# Substitutions in a nanobody against the FMN reductase NtaB

The starting design was a 116-residue nanobody directed at NtaB, an NADH-dependent FMN reductase from Alphaproteobacteria. All structures and binding outcomes here were computed, not measured.

Target: MKTVTPGPGSERSYRDALGRFATGVTVVTTAGPDGPMAITANSFSSLSLDPPLVLWAPAKSSRRYQLFCDTPRFAIHVLADDQLPVALHFARTGHDFAPMDWEVGPDGLPLLRHFAARFDCTRHDVHDGGDHAIVVGRVNDVTIGDADPLVFANGEYGRFSLGL

Starting nanobody: EVQLVESGGGLVQPGRSLTLSCAASGFTFGISAMGWYRQAPGKQRELVAAISRSLAQYADSVKGRFTISRDNAKNSIYLQMNSLRPEDTALYYCAAMDIFTEKAYWGQGTQVTVSS

The predicted pose of the binder on its target:
């Protein structure tokens, strides 16, 4: 058992601790002034059932940060377990949708056609979260896909398993 | 400073093989995933293969011909390209991702040319 204080010199240990909490992986999409925009994130969380609220946290260091804080509509796609390439793609670039199977949804919202689940949101609020913002979305619609989710845990991407 | 350095590109005949390498350095954190992209003349850059420490996934166009592998101790990835075709001609880029900061890092690319 190891105890560390977060800060310079312990960043790897702190990230390892954060990785102990298993998450999905998401791609968040929105309509931008120059076309569709997307970003890969694993900060998704449920928040409220009534009203139906979720949250995610864009990094302030991202060039895409301000768009995702300001946008009135966005979609959160929980990636399927065969979509690690999509996660890498939208970590690298936000604007290149050409290799993706996608469509324009209501109100111009860019939507990927493949996912484990999709949450179509209106921006509810934005809060300061240090080097990230906390973006709260009101869920207008949810679509549940057939695929199992891509999982991130222990610094690893993997698949869901019902093992004991 | 963070650097990704690709090597192993070249001119090869159709049906032959090449191995690309990418070495990552300058990271103060563990790299979550790495991958290979390619950009053919007049085309958009596309993902070829991605790898985490244990999960590898491929574009349909290269499945069964290309294999991505990773040496986590060296922070290096490799792309074994078998049964090369002229349409595999492209500049091949290495990328690495840090999901916590939402940043990706790039190499300069290595050229692969498949022609007789």
């Amino acid at each position: 058992m190891k105890t560390v204080t977060p800060g310079p010199g312990s960043e790897r240990s702190y990230r390892d601790a954060l990785g102990r909490f298993a998450t999905g992986v998401t791609v968040v999409t929105t309509a931008g002034p120059d076309g569709p925009m997307a970003i890969t994130a694993n900060s998704f969380s449920s928040l409220s059932l009534d009203p139906p609220l979720v949250l995610w946290a864009p990094a302030k260091s991202s060039r895409r940060y301000q768009l995702f804080c300001d946008t009135p509509r966005f979609a959160i796609h929980v990636l399927a377990d065969d979509q690690l390439p999509v996660a890498l793609h939208f970590a690298r670039t936000g604007h290149d949708f050409a290799p993706m199977d996608w469509e324009v949804g209501p109100d111009g919202l860019p939507l990927l056609r493949h996912f484990a689940a999709r949450f179509d949101c209106t921006r509810h609020d934005v809060h300061d979260g240090g080097d990230h913002a906390i973006v709260v979305g009101r869920v207008n619609d949810v679509t549940i896909g057939d695929a199992d989710p891509l999982v991130f845990a222990n610094g690893e991407y993997g698949r869901f398993s019902l093992g004991l | 400073e963070v650097q990704l350095v690709e090597s192993g590109g070249g001119l090869v005949q159709p049906g032959r093989s090449l191995t690309l390498s990418c070495a990552a350095s300058g990271f103060t954190f563990g790299i979550s995933a790495m991958g290979w992209y390619r950009q053919a003349p007049g085309k958009q850059r596309e993902l070829v293969a991605a790898i985490s420490r244990s999960l590898a996934q491929y574009a349909d166009s290269v499945k069964g011909r290309f294999t991505i592998s990773r040496d986590n101790a060296k922070n290096s990835i490799y792309l074994q390209m078998n049964s090369l075709r002229p349409e595999d001609t492209a500049l091949y880029y290495c990328a690495a991702m840090d999901i916590f900061t939402e940043k990706a890092y790039w190499g300069q690319g290595t050229q692969v040319t498949v022609s007789s």

Numbering is sequential along each chain and follows no antibody scheme.

The nanobody's CDR3 spread across the site, with Ile99 against target Val25, Ala41 and Phe152, and Asp98 in a salt bridge with target Arg15. CDR1 and CDR2 met at target Tyr157, while binder Gln57 hydrogen-bonded to the target's backbone. Framework residues lay along the target helix spanning Leu84 to Arg92.

Each candidate was compared with the reference, meaning the best design up to that point.

## A104G

The A104G variant was predicted to gain affinity and became the reference. In CDR3, Ala104 had rested against target Ala91 and Arg92. Glycine only grazed them, while binder Ala95 gained contact with target Leu88. Removing the methyl group may have let the loop settle against the helix.

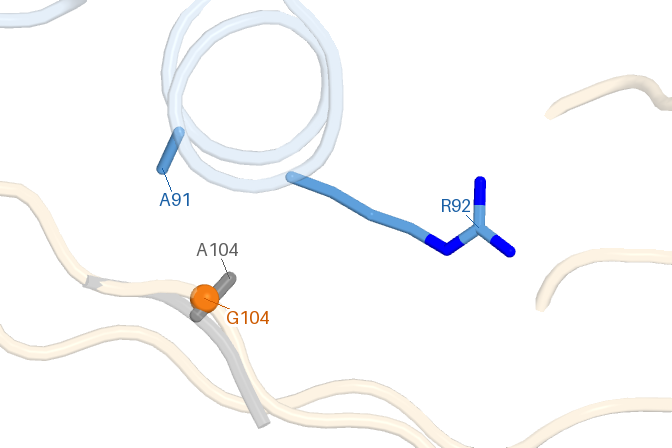
A104G beside target Ala91 and Arg92, with the old side chain in gray, the new residue in orange and target residues in blue. Dashes in these pictures mark polar contacts in a single prediction; the text goes by what most predictions agree on, which may be fewer bonds.

## S54N

For S54N, predicted binding was flat, and the reference stood. In CDR2, Ser54 had only brushed target Glu156, and asparagine lay just as lightly on target Tyr157 and Gly158. Binder Leu55 gained contact with target Leu84, without evident benefit.

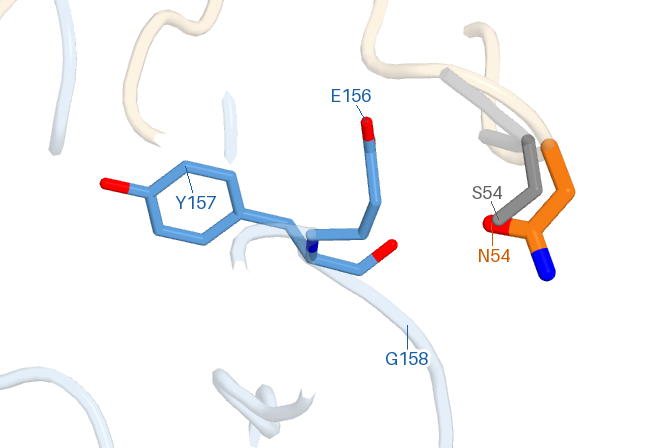
S54N near target Glu156, Tyr157 and Gly158.

## Q57N

Q57N made the nanobody a looser predicted partner and was dropped. Gln57 in CDR2 had hydrogen-bonded to the backbone of target Asp81, Gln83 and Leu84. Asparagine lost the bond to Asp81, probably because its amide sits on a shorter chain.

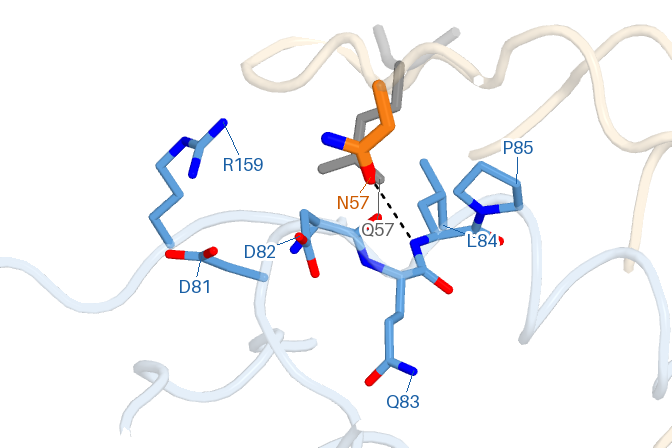
Q57N against the target stretch from Asp81 to Pro85.

## E102Q

The computed effect of E102Q on binding was positive, and the substitution was carried forward. Glu102 in CDR3 had contacted target Ile39, Pro58 and Ala59, bonding to the backbone of Ala59. Glutamine kept these, reached target Ala41 and bonded to the backbone of target Ala57. An amide can donate hydrogen bonds as well as accept them, which plausibly suited this stretch of backbone.

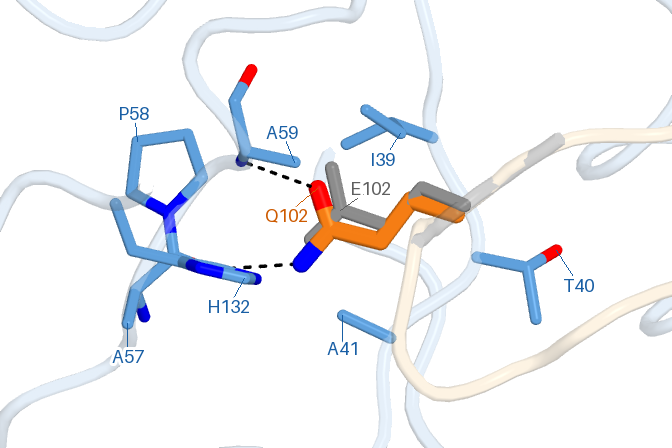
E102Q among target Ile39, Ala41, Ala57, Pro58 and Ala59.

## S32D/F100R

With S32D/F100R in place, the nanobody was predicted to outbind the reference by a wide margin, and replaced it. Ser32 in CDR1 had scarcely reached target Tyr157, whereas aspartate hydrogen-bonded to it and also lay against target Phe152. In CDR3, Arg100 preserved phenylalanine's contacts with target Arg15 and Leu18 and its backbone bond to target His132, despite bringing positive charge near Arg15. Binder Ser52 lost its bond to the backbone of target Tyr157.

The aspartate's new bond offered a plausible explanation, but the gain could not be assigned to either substitution alone.

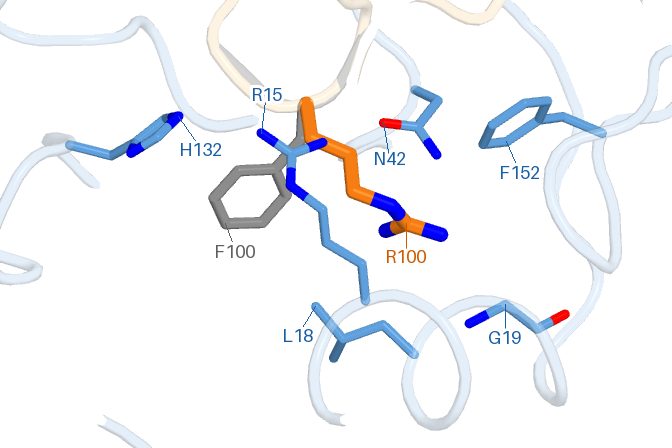
F100R near target Arg15, Leu18 and His132.

## R53N

The R53N variant was expected to keep about the reference's affinity and was not adopted. Both residues at this CDR2 position touched target Glu156 and bonded to it through their own backbone, an interaction that needs no particular side chain.

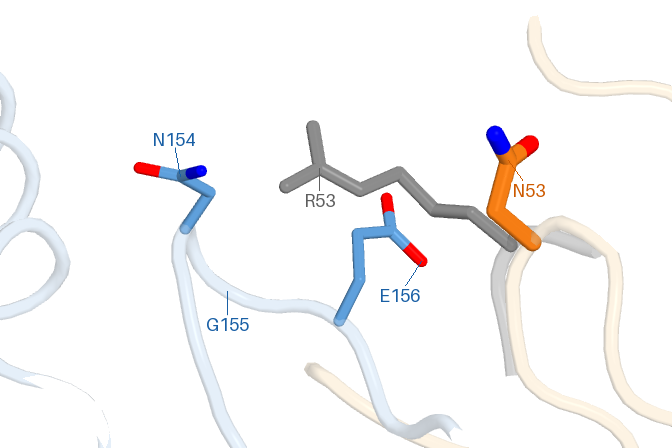
R53N beside target Asn154, Gly155 and Glu156.

## F29D/D32N

For F29D/D32N, modelled binding was down, and the pair was discarded. In CDR1, Phe29 had covered target Glu11, Arg12 and Arg15, while aspartate merely skimmed Arg12. Binder Asn32 touched target Gly155, giving up Phe152 and the hydrogen bond to Tyr157. Either substitution could have contributed.

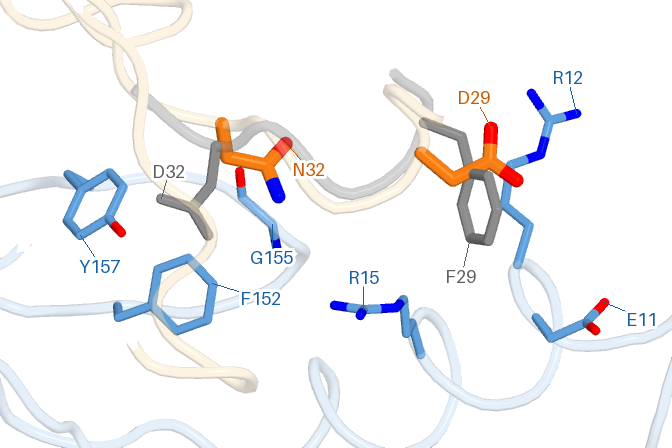
F29D/D32N with target Glu11, Arg12, Arg15, Phe152, Gly155 and Tyr157.

## I99S

I99S gave the target a far looser partner in the prediction and was rejected. Binder Ile99 had nestled among target Val25, Thr40, Ala41, Asn42 and Phe152. Serine exchanged that packing for a hydrogen bond to target Tyr157. Binder Asp32 and Arg100 also lost their bonds to target Tyr157 and His132, respectively, suggesting that isoleucine had helped position the surrounding loops.

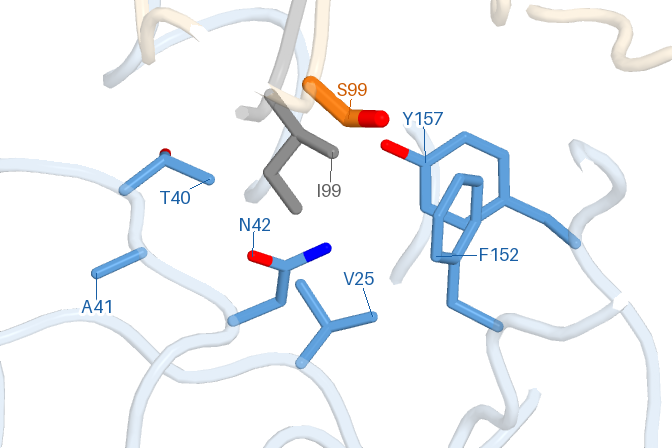
I99S among target Val25, Thr40, Ala41, Asn42, Phe152 and Tyr157.

## I51V/T101L

The predicted effect of I51V/T101L was neutral, so neither substitution was kept. Before and after, CDR2 position 51 made only glancing contact with target Leu84, as did CDR3 position 101 with target Arg15, Ala59 and Ser61. Binder Met97 lost contact with target Tyr157 at no apparent net cost.

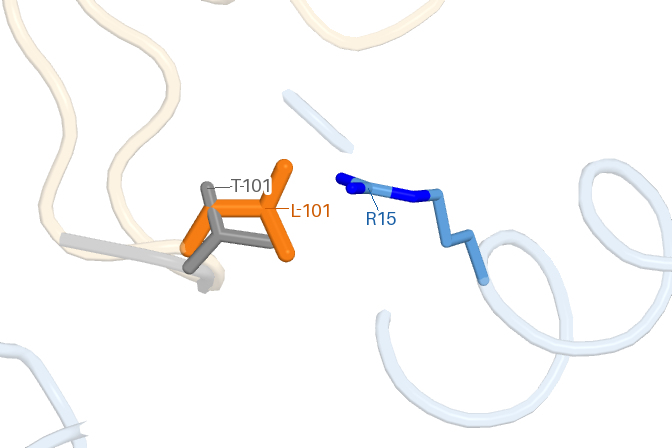
T101L near target Arg15.

## Q57M

Carrying Q57M, the nanobody was predicted to underperform the reference, so glutamine stayed. Methionine lay against target Asp82, Leu84 and Pro85 but made none of glutamine's bonds to the backbone. Together with Q57N, this suggested that the position needed both an amide and enough reach.

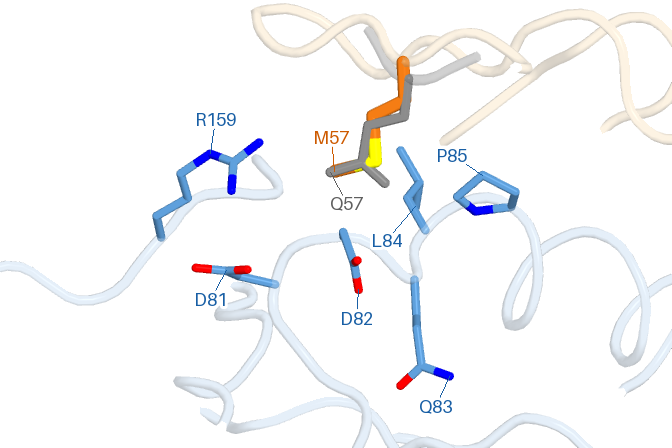
Q57M against target Asp81 through Pro85.

## L55W

The L55W variant roughly matched the reference in computed affinity and was set aside. Leu55 in CDR2 had touched target Tyr157, and tryptophan extended this to target Leu150, Gly158 and Arg159. The contacts did not explain why the broader coverage brought no gain.

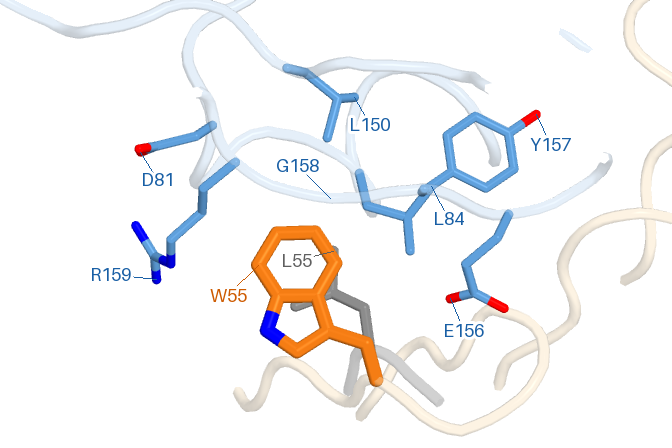
L55W near target Leu150, Tyr157, Gly158 and Arg159.

## D32E/S52R

For D32E/S52R, predicted binding was sharply down, and the reference was retained. Binder Asp32 and Ser52 had both sat against target Tyr157. Longer side chains may have crowded that spot, but the candidate could not be placed reliably on the target, leaving no new contacts to interpret.

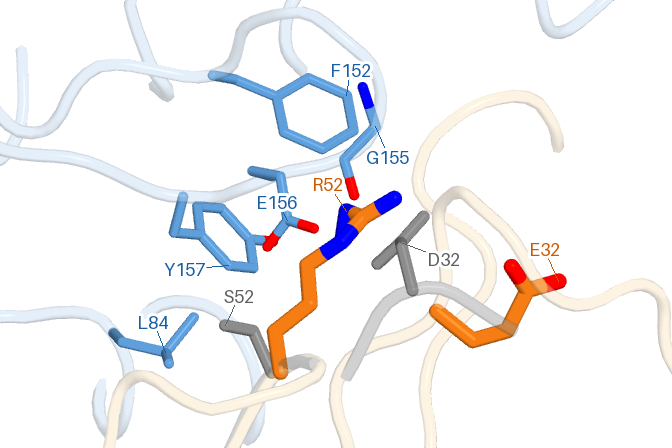
D32E/S52R with target Leu84, Phe152, Glu156 and Tyr157.

## I99T

Introducing I99T produced a much looser modelled partner, which was not kept. Threonine retained target Asn42 and Phe152 and bonded to Tyr157, but lost Val25, Thr40 and Ala41. As with serine, binder Asp32 and Arg100 lost their hydrogen bonds to the target. Threonine branches as isoleucine does, so nonpolar bulk was probably what it lacked.

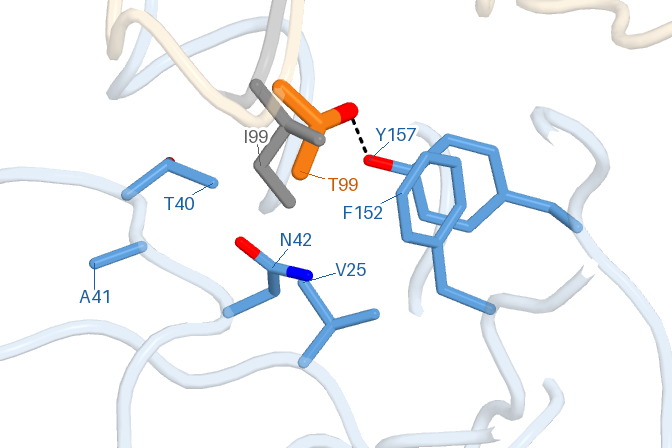
I99T among target Val25, Thr40, Ala41, Asn42, Phe152 and Tyr157.

## R100P

R100P had a negative effect on predicted binding and was dropped. Proline touched target Arg15 and Phe152 but lost Leu18 and the bond to His132, while binder Gln102 parted from target Ile39. Proline's rigid ring and missing backbone NH may have outweighed any relief from charge repulsion.

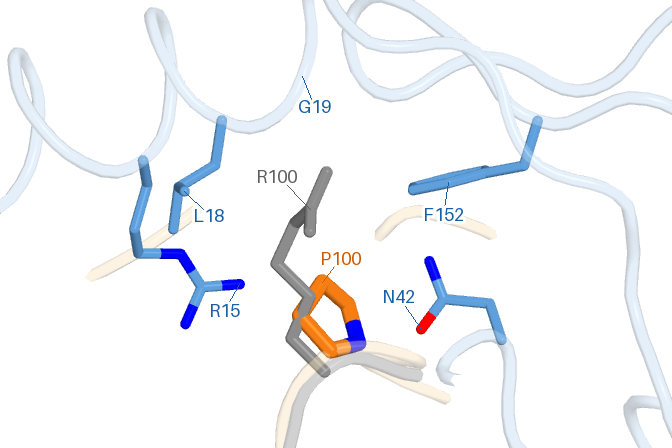
R100P near target Arg15, Leu18 and Phe152.

## F29S

With F29S in place, the nanobody was expected to bind about as well as the reference, which stayed. Serine replaced the ring's packing against target Glu11, Arg12 and Arg15 with a hydrogen bond from its own backbone to Arg12. This tolerance hinted that D32N had mattered in F29D/D32N, although serine and aspartate need not behave alike.

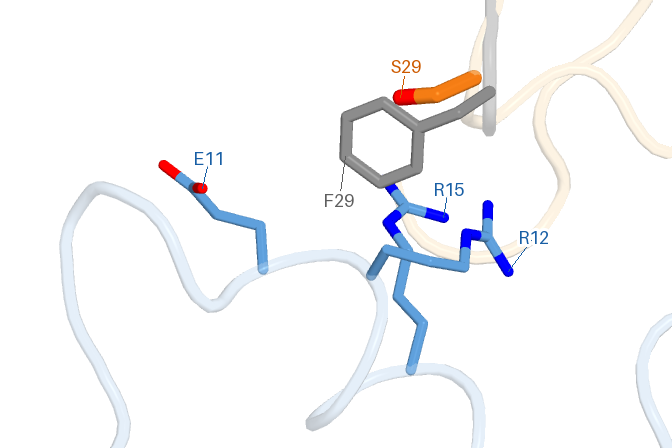
F29S beside target Glu11, Arg12 and Arg15.

## D32W

The D32W variant was predicted to lose affinity and was rejected. Tryptophan contacted target Phe152, Gly155 and Tyr157 but lacked aspartate's hydrogen bond to Tyr157. New bonds from binder Ser52 and Ser54 to target Tyr157 and Glu156 apparently did not compensate.

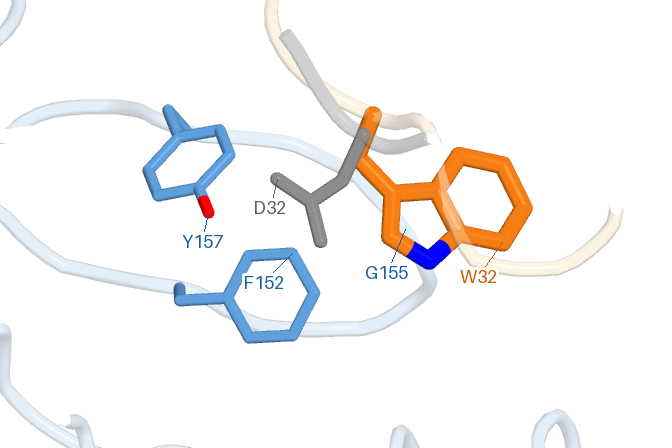
D32W against target Phe152, Gly155 and Tyr157.

## The final design

The best design carried S32D/F100R/E102Q/A104G. It was predicted to bind far better than the start, with a confidently modelled interface in which binder Gly104 and target Ala91 shared a backbone hydrogen bond.

Final nanobody: EVQLVESGGGLVQPGRSLTLSCAASGFTFGIDAMGWYRQAPGKQRELVAAISRSLAQYADSVKGRFTISRDNAKNSIYLQMNSLRPEDTALYYCAAMDIRTQKGYWGQGTQVTVSS

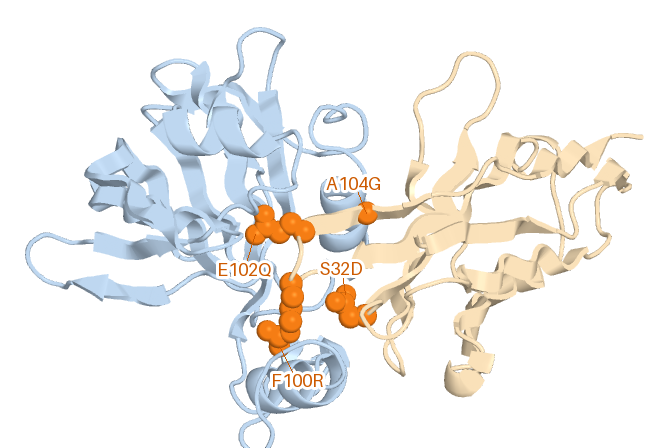
The final complex, with the target in pale blue, the nanobody in pale orange and the side chains that differ from the start as orange spheres.

## What this target wants from a binder

The predictions favored a nonpolar anchor supported by well-placed hydrogen bonds. On the binder, that meant isoleucine at 99 against target Val25 and Phe152, aspartate at 32 bonding to target Tyr157, and glutamines at 57 and 102 reaching the target's backbone. Glycine suited binder position 104 beside the helix, and the favored designs kept the backbone bond from position 100 to target His132.

Binder positions 29, 51, 53, 54, 55 and 101 each tolerated a substitution without predicted gain. The predictions argued against small polar residues at 99, a shorter or nonpolar side chain at 57, proline at 100, tryptophan at 32, and the pairs F29D/D32N and especially D32E/S52R.